# An antibody Fv against a DUF6894 family protein

The surface that the antibody covered on its target, a DUF6894 family protein from Methylobacteriaceae, spanned several strands, their adjoining loops and part of a helix. All structures and binding changes described here were predicted by computation, and none was confirmed by measurement.

Target sequence: MSRYFFDINDGNLLRDEVGRDLEGGEIMRAEALQVAASLMQAEAGDAKETAFVLTVRNETGGECLRIRLVCQVEDFPAHSA

Starting Fv: VH: QVQLVQSGAEMKKPGSSVKVSCKASGGRIRISYIDWVRQAPGQGLEWMGGITLVLDTTKYAEKFQGRLTITADRATNTAYMELSSLRFEDTAIYYCARMEQNEENLIETYYWGQGTLVTVSS VL: DIVMTQSPLSLPVTPGEPASISCRSNQSLLDNDGKIKLNWYLQRPGQSPQVLIYFASNRQPGVPDRFSGSGSGTDFTLKISRVEAEDVGVYYCMQRLGGRRTFGPGTKVDIK

Predicted complex (target, then binder):
């Protein structure tokens, strides 16, 4: 078990000061991906394009993992009724 | 323009609970850390706890562990604190405060609610 | 637990003169990101607190340059180069290391 911090950046930086205890390696990666997915799901409710970066840090400040998520919407012209 | 608007003043009896709301408008509340800070009459500022809204993680001052619950509702951009087993000493103004940091220039921006007076009396 | 102290607790001042407030912690506030996790706040009479300085020495946008913060490790100073009438109020230092916050007891600044 080690403590990991999940920083989020979408132009405003949230430095995670609380963290969470996780086993490292694949368990930490799975948790990070789950957090990223939950953030994207929450953004979908706003019906807006989304881009953010999730960075996982260990207790000494070392970056362990970075996840970049982008949701872009391309609208096509409406067909005449 | 970010604004934090808190619920109105409350009169409570000892042993009861109080729930104070802090509604954010403007800005990106979901990527914020919200602190709860109180101030008893004539006294200094006392940190109670905080929540990282987007991560839904909380931290509490040891003094309030067990009687303070901090929650948030993303649908309404509102954070809440609930303090139970109220005592006369809990009479105070309760503030919420929000902190953000701009990634590009690393400037931190802080916003404070207007405060909520909670009076505990028999 | 991190303990914060301030001196003086009461500071009568004359407008136009400098003022200095000390803050001390019982352990280093330097974090692993190289930032010193100490903030300074001003609470004017009847108002919510406002931040003046973050990371020990960085002024919040809109804060006049007569306010300056310095220090490292465990000892910190807030200076006002020329006190103005609007600077009256209570000044607090606060540590923010590890997701926790501890305010100092405050320094009340009043006009003589």

Numbering is sequential along each chain. Antibody residues are marked VH or VL, and unmarked residues belong to the target. Each trial was compared with the parent, the best design up to that point.

## The strands beneath the VH loops

Trial 1 examined VH I31Y/Q101I with VL G99R, and the prediction was reduced binding. In the parent, VH Ile31 (CDR-H1) rested on Leu14, VH Gln101 (CDR-H3) lay against Leu13 with a hydrogen bond between their backbones, and VL Gly99 (CDR-L3) grazed Glu17. The variant could not be placed reliably, so the contacts offered no explanation.

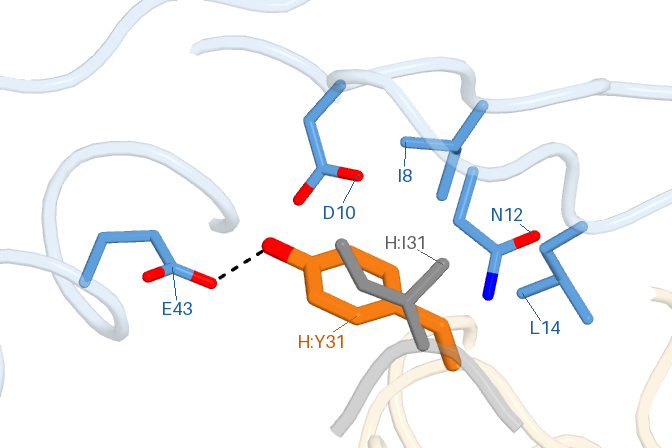
VH I31Y near Ile8, Asp10, Asn12 and Leu14, with the old side chain gray, the new one orange and target residues blue. These views use one predicted model apiece and draw its polar contacts as dashes; the text follows the consensus of the predictions, so the two can differ.

Carrying VH N102Q, the complex in trial 2 was computed to be about as stable as the parent's. This CDR-H3 residue had only brushed Gly11 and Asn12, and the longer amide brushed Gly11 alone, suggesting a peripheral position.

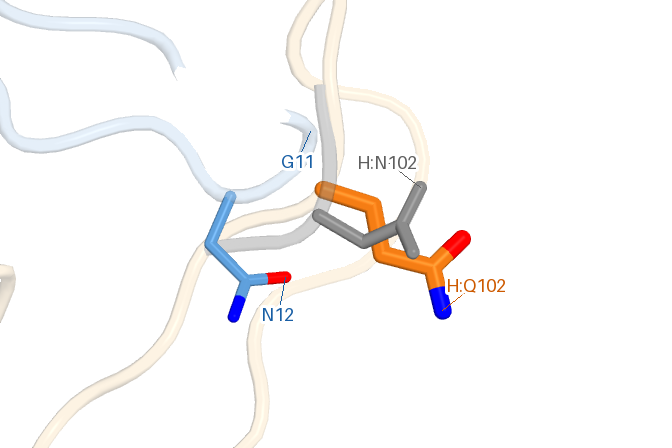
VH N102Q beside Gly11 and Asn12.

In trial 3, mutant VH V54Y preserved predicted binding. The CDR-H2 valine had contacted Ile8 and Leu39, whereas tyrosine contacted Ile8 and Leu14 and hydrogen-bonded to the Phe6 backbone. VH Leu55 gained contacts with Arg20 and Val35 but left Ile8, while VH Ile31 and Thr52 left Leu14. Gains and losses apparently cancelled. The starting design remained the parent.

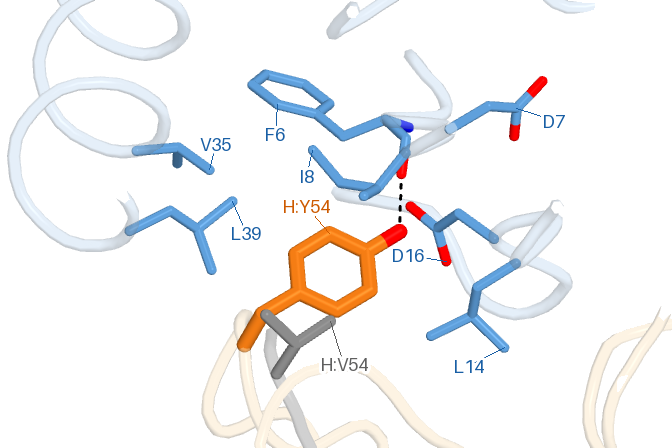
VH V54Y among Phe6, Ile8, Leu14 and Leu39.

With VH I31H/Y33G/L55I, the complex in trial 4 was expected to form less readily. VH Ile31 and, lightly, VH Tyr33 had touched Leu14 from CDR-H1, while VH Leu55 in CDR-H2 had nestled among Phe6, Ile8, Leu14 and Asp16. No dependable binding geometry emerged. Reshaping several neighbours of Leu14 together may have spoiled the fit.

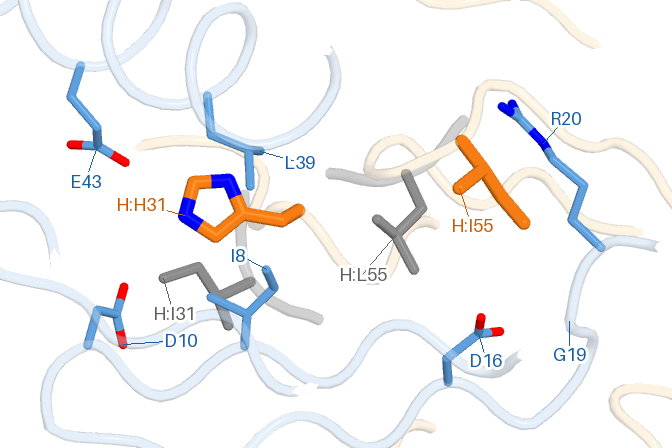
VH I31H/L55I with Ile8, Asp10, Asp16 and Leu39.

The trial 5 variant, VH L55Y/N102D with VL G99Y, was modelled as about as good a binder as the parent. VH Tyr55 kept the leucine's partners and hydrogen-bonded to the Phe6 backbone, VH Asp102 skimmed Leu13, and VL Tyr99 reached Val18. Other contacts formed with Ala42, Asn9 and Leu13, but VH Ile31 left Leu14 and VL Arg101 lost its salt bridge to Glu17. The patch could apparently house an aromatic ring, though the combination brought no net gain and was not kept.

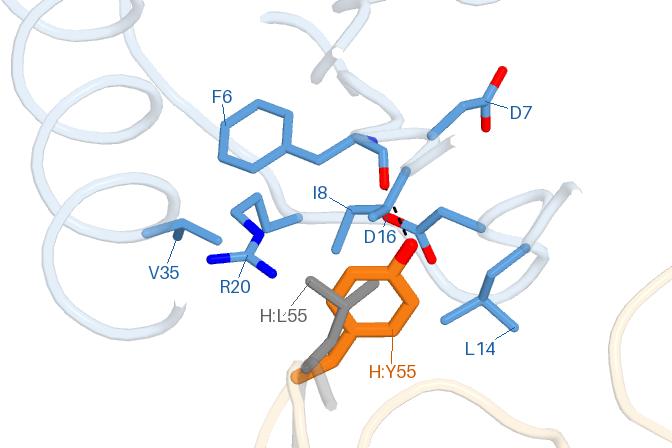
VH L55Y among Phe6, Ile8, Leu14 and Asp16.

## The Leu14 patch and its charged rim

With VH I31L/L55S and VL D33L in place, the trial 6 design was predicted to underperform the parent by a wide margin. Its position on the target was uncertain. Serine offered much less nonpolar surface than VH Leu55, and leucine could not replace the salt bridge from VL Asp33 (CDR-L1) to Arg15. Either loss could have outweighed the conservative swap at VH 31.

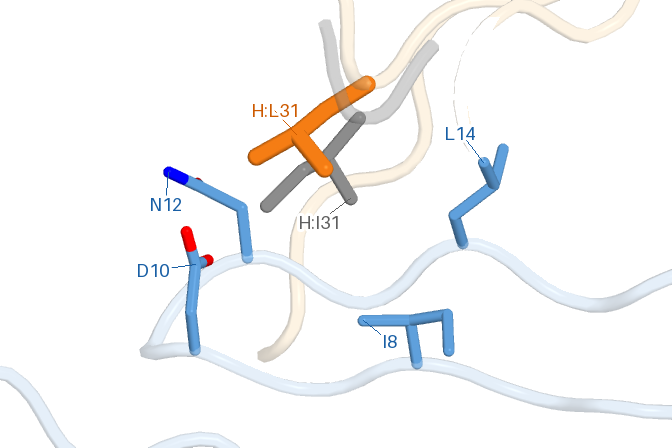
VH I31L near Ile8, Asp10, Asn12 and Leu14.

Trial 7 examined VH K59E, which was predicted to leave binding essentially unchanged. Both side chains at this CDR-H2 position leaned on Val18, so their aliphatic stems probably mattered more than their charge. Backbone hydrogen bonds appeared from VH Leu55 to Arg20 and from VL Gly99 to Glu17, while VH Ile31 left Leu14. The mutation was not retained.

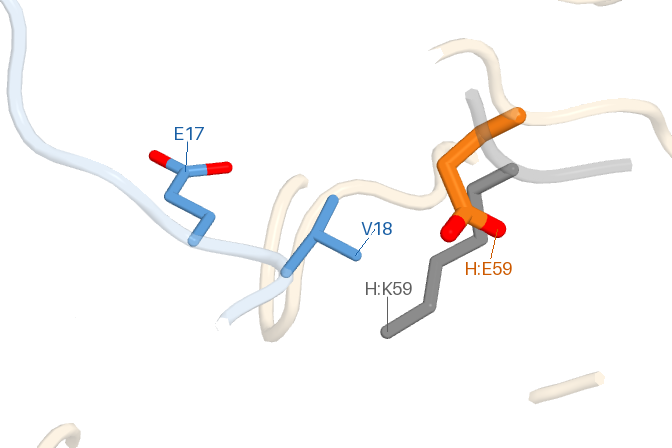
VH K59E beside Glu17 and Val18.

Carrying VH R28Y/L55F/E103T, the complex in trial 8 appeared less stable than the parent's in the prediction. VH Arg28 (CDR-H1) had formed a salt bridge with Asp10, and VH Glu103 (CDR-H3) had hydrogen-bonded to Asn9 and, through its backbone, to Gly11. The new arrangement was unresolved. Since tyrosine had been tolerated at VH 55, the polar losses were plausible suspects, though phenylalanine was not cleared.

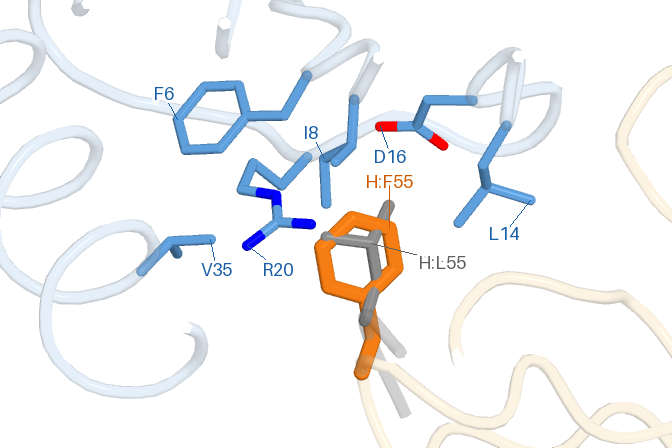
VH L55F with Phe6, Ile8, Leu14 and Asp16.

In trial 9, mutant VH R30L/L55K with VL D33A showed greatly diminished predicted binding. The mutations removed the charges that had paired VH Arg30 (CDR-H1) with Glu43 and VL Asp33 with Arg15, and put a charge where VH Leu55 had met a largely nonpolar surface. Each could have been costly, but no trustworthy structure was obtained to distinguish them.

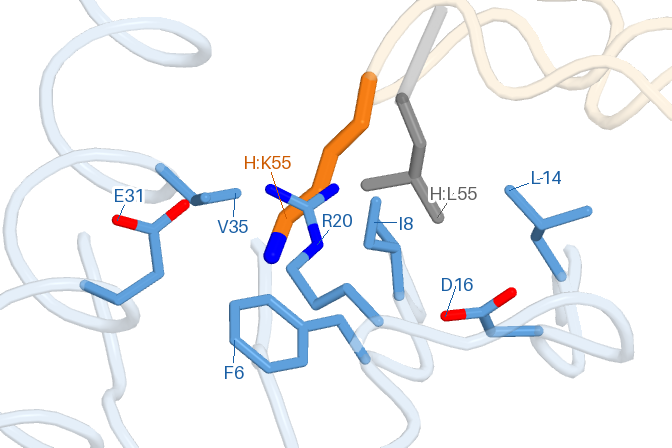
VH L55K laid onto the parent's pose, near Phe6, Ile8, Leu14 and Asp16.

Given VH L55I and VL D31I/G98A, the complex in trial 10 was expected to form less readily. VL Asp31 (CDR-L1) had been another salt-bridge partner of Arg15, and VL Gly98 (CDR-L3) had just reached Glu17. The model did not settle on a placement. The missing carboxylate may have been responsible, or isoleucine's branching near the backbone may have suited VH 55 poorly, which would also fit trial 4.

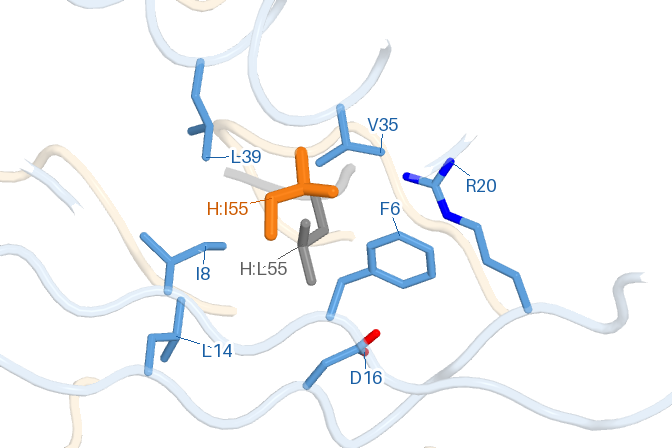
VH L55I with Phe6, Ile8, Leu14 and Asp16.

The trial 11 variant, VH S32N/L55R with VL D33L, was computed to be a far worse binder than the parent. VH Ser32 (CDR-H1) had only skirted Leu14, and the new contacts could not be established. As in trials 6 and 9, the large drop coincided with both a polar or charged residue at VH 55 and the loss of VL Asp33, so their effects could not be separated.

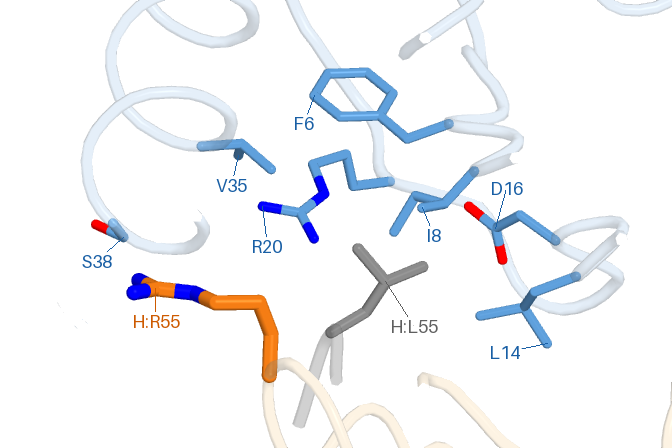
VH L55R laid onto the parent's pose, near Phe6, Ile8, Leu14 and Asp16.

## The stretch from Asn12 to Glu17

With VH E100D and VL R96N/R101S in place, the trial 12 design was predicted to underperform the parent. VH Glu100 (CDR-H3) had grazed Asn12, and both CDR-L3 arginines had formed salt bridges with Glu17. None of the replacements held a lasting contact, and VL Asp31 now sat near the similarly negative Glu17. Leaving that glutamate without its positive partners was the likeliest cause.

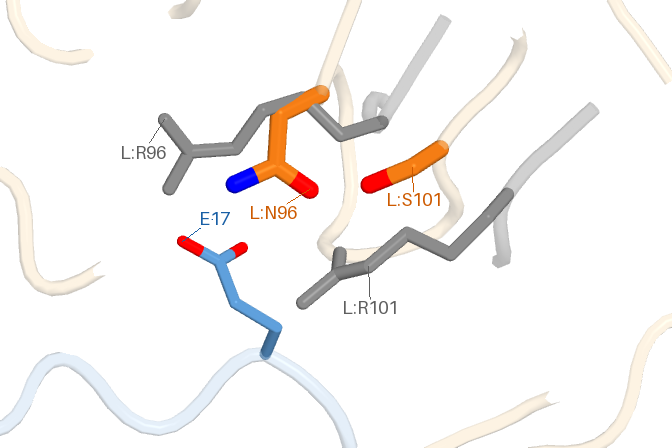
VL R96N/R101S beside Glu17.

Trial 13 examined VH Q101I alone, and the prediction was enhanced binding. Isoleucine kept the backbone hydrogen bond and contact with Leu13, presumably giving it a better nonpolar partner than glutamine had. VH Tyr33 also settled against Leu14 and hydrogen-bonded to the Arg15 and Glu17 backbones, while VH Ile31 shifted from Leu14 to Asp10 and VL Asn32 lost its hydrogen bond to Arg15. This variant became the parent, and its gain suggested that the accompanying mutations had caused the drop in trial 1.

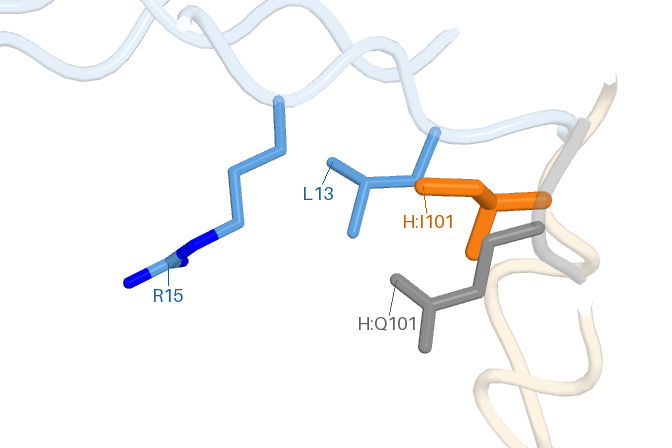
VH Q101I with Leu13 and Arg15.

Carrying VH I31L/T52A/V54A, the complex in trial 14 was computed to be more stable than the new parent's. Where VH Ile31 had touched Asp10, leucine also reached Ile8, Asn12 and Leu14. In CDR-H2, VH Ala52 kept the threonine's contact with Leu14, while VH Ala54 only skimmed Ile8, Leu14 and Leu39. The smaller side chains may have let the leucine seat itself, though no mutation could be credited alone. All were carried forward, and I31L evidently could work in a different context from trial 6.

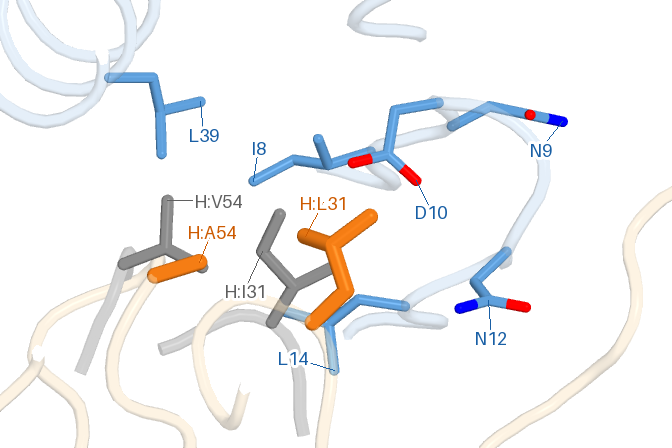
VH I31L/V54A among Ile8, Asp10, Asn12, Leu14 and Leu39.

In trial 15, mutant VH Y33R/E100D with VL K37R showed enhanced predicted binding. VH Tyr33 had no persistent contact in this parent, whereas arginine formed a salt bridge with Glu17, and the bridge from VL Arg96 disappeared. VH Asp100 gave up the light touch on Asn12. Replacing a disengaged CDR-L1 lysine, VL Arg37 sat near the similarly positive Arg15, which regained its bridge to VL Asp31. The new pairing with Glu17 was a plausible contributor, but the mutations were judged and kept together.

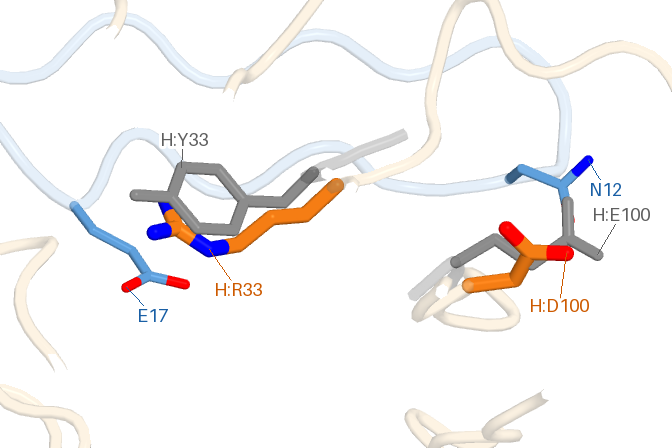
VH Y33R/E100D with Asn12 and Glu17.

## The interface as a whole

The best design combined VH I31L/Y33R/T52A/V54A/E100D/Q101I with VL K37R. It was predicted to bind far better than the starting Fv, with moderate confidence in its modelled interface.

Final Fv: VH: QVQLVQSGAEMKKPGSSVKVSCKASGGRIRLSRIDWVRQAPGQGLEWMGGIALALDTTKYAEKFQGRLTITADRATNTAYMELSSLRFEDTAIYYCARMDINEENLIETYYWGQGTLVTVSS VL: DIVMTQSPLSLPVTPGEPASISCRSNQSLLDNDGKIRLNWYLQRPGQSPQVLIYFASNRQPGVPDRFSGSGSGTDFTLKISRVEAEDVGVYYCMQRLGGRRTFGPGTKVDIK

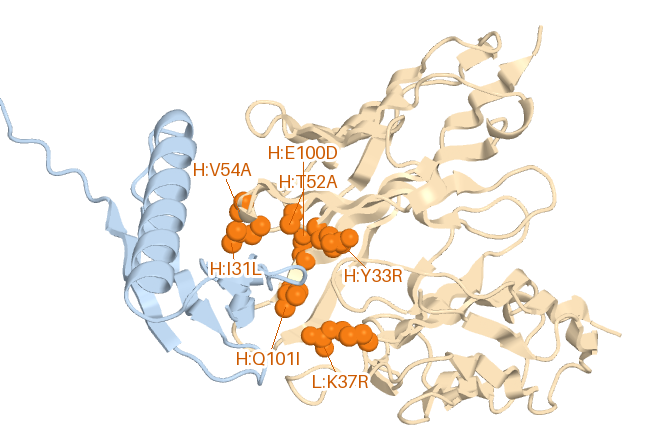
The final complex, with the target pale blue, the Fv pale orange and side chains that differ from the start as orange spheres.

The predictions favored a nonpolar centre: leucines at VH 31 and 55 over Ile8 and Leu14, alongside alanines at VH 52 and 54, and isoleucine at VH 101 against Leu13. Only the isoleucine's benefit was shown in isolation.

Around that centre, the favored design matched charges. VL Asp31 and Asp33 faced Arg15, VH Arg33 and VL Arg101 faced Glu17, and VH Arg28 and Arg30 met Asp46, Asp10 and Glu43. VH Glu103 supplied hydrogen bonds to Asn9 and Gly11.

VH 54, 59 and 102 tolerated change, and extra aromatic contacts brought no predicted gain. The combinations to avoid were those that stripped Glu17 of its positive partners or removed an aspartate facing Arg15, above all when VH 55 also became small and polar or charged.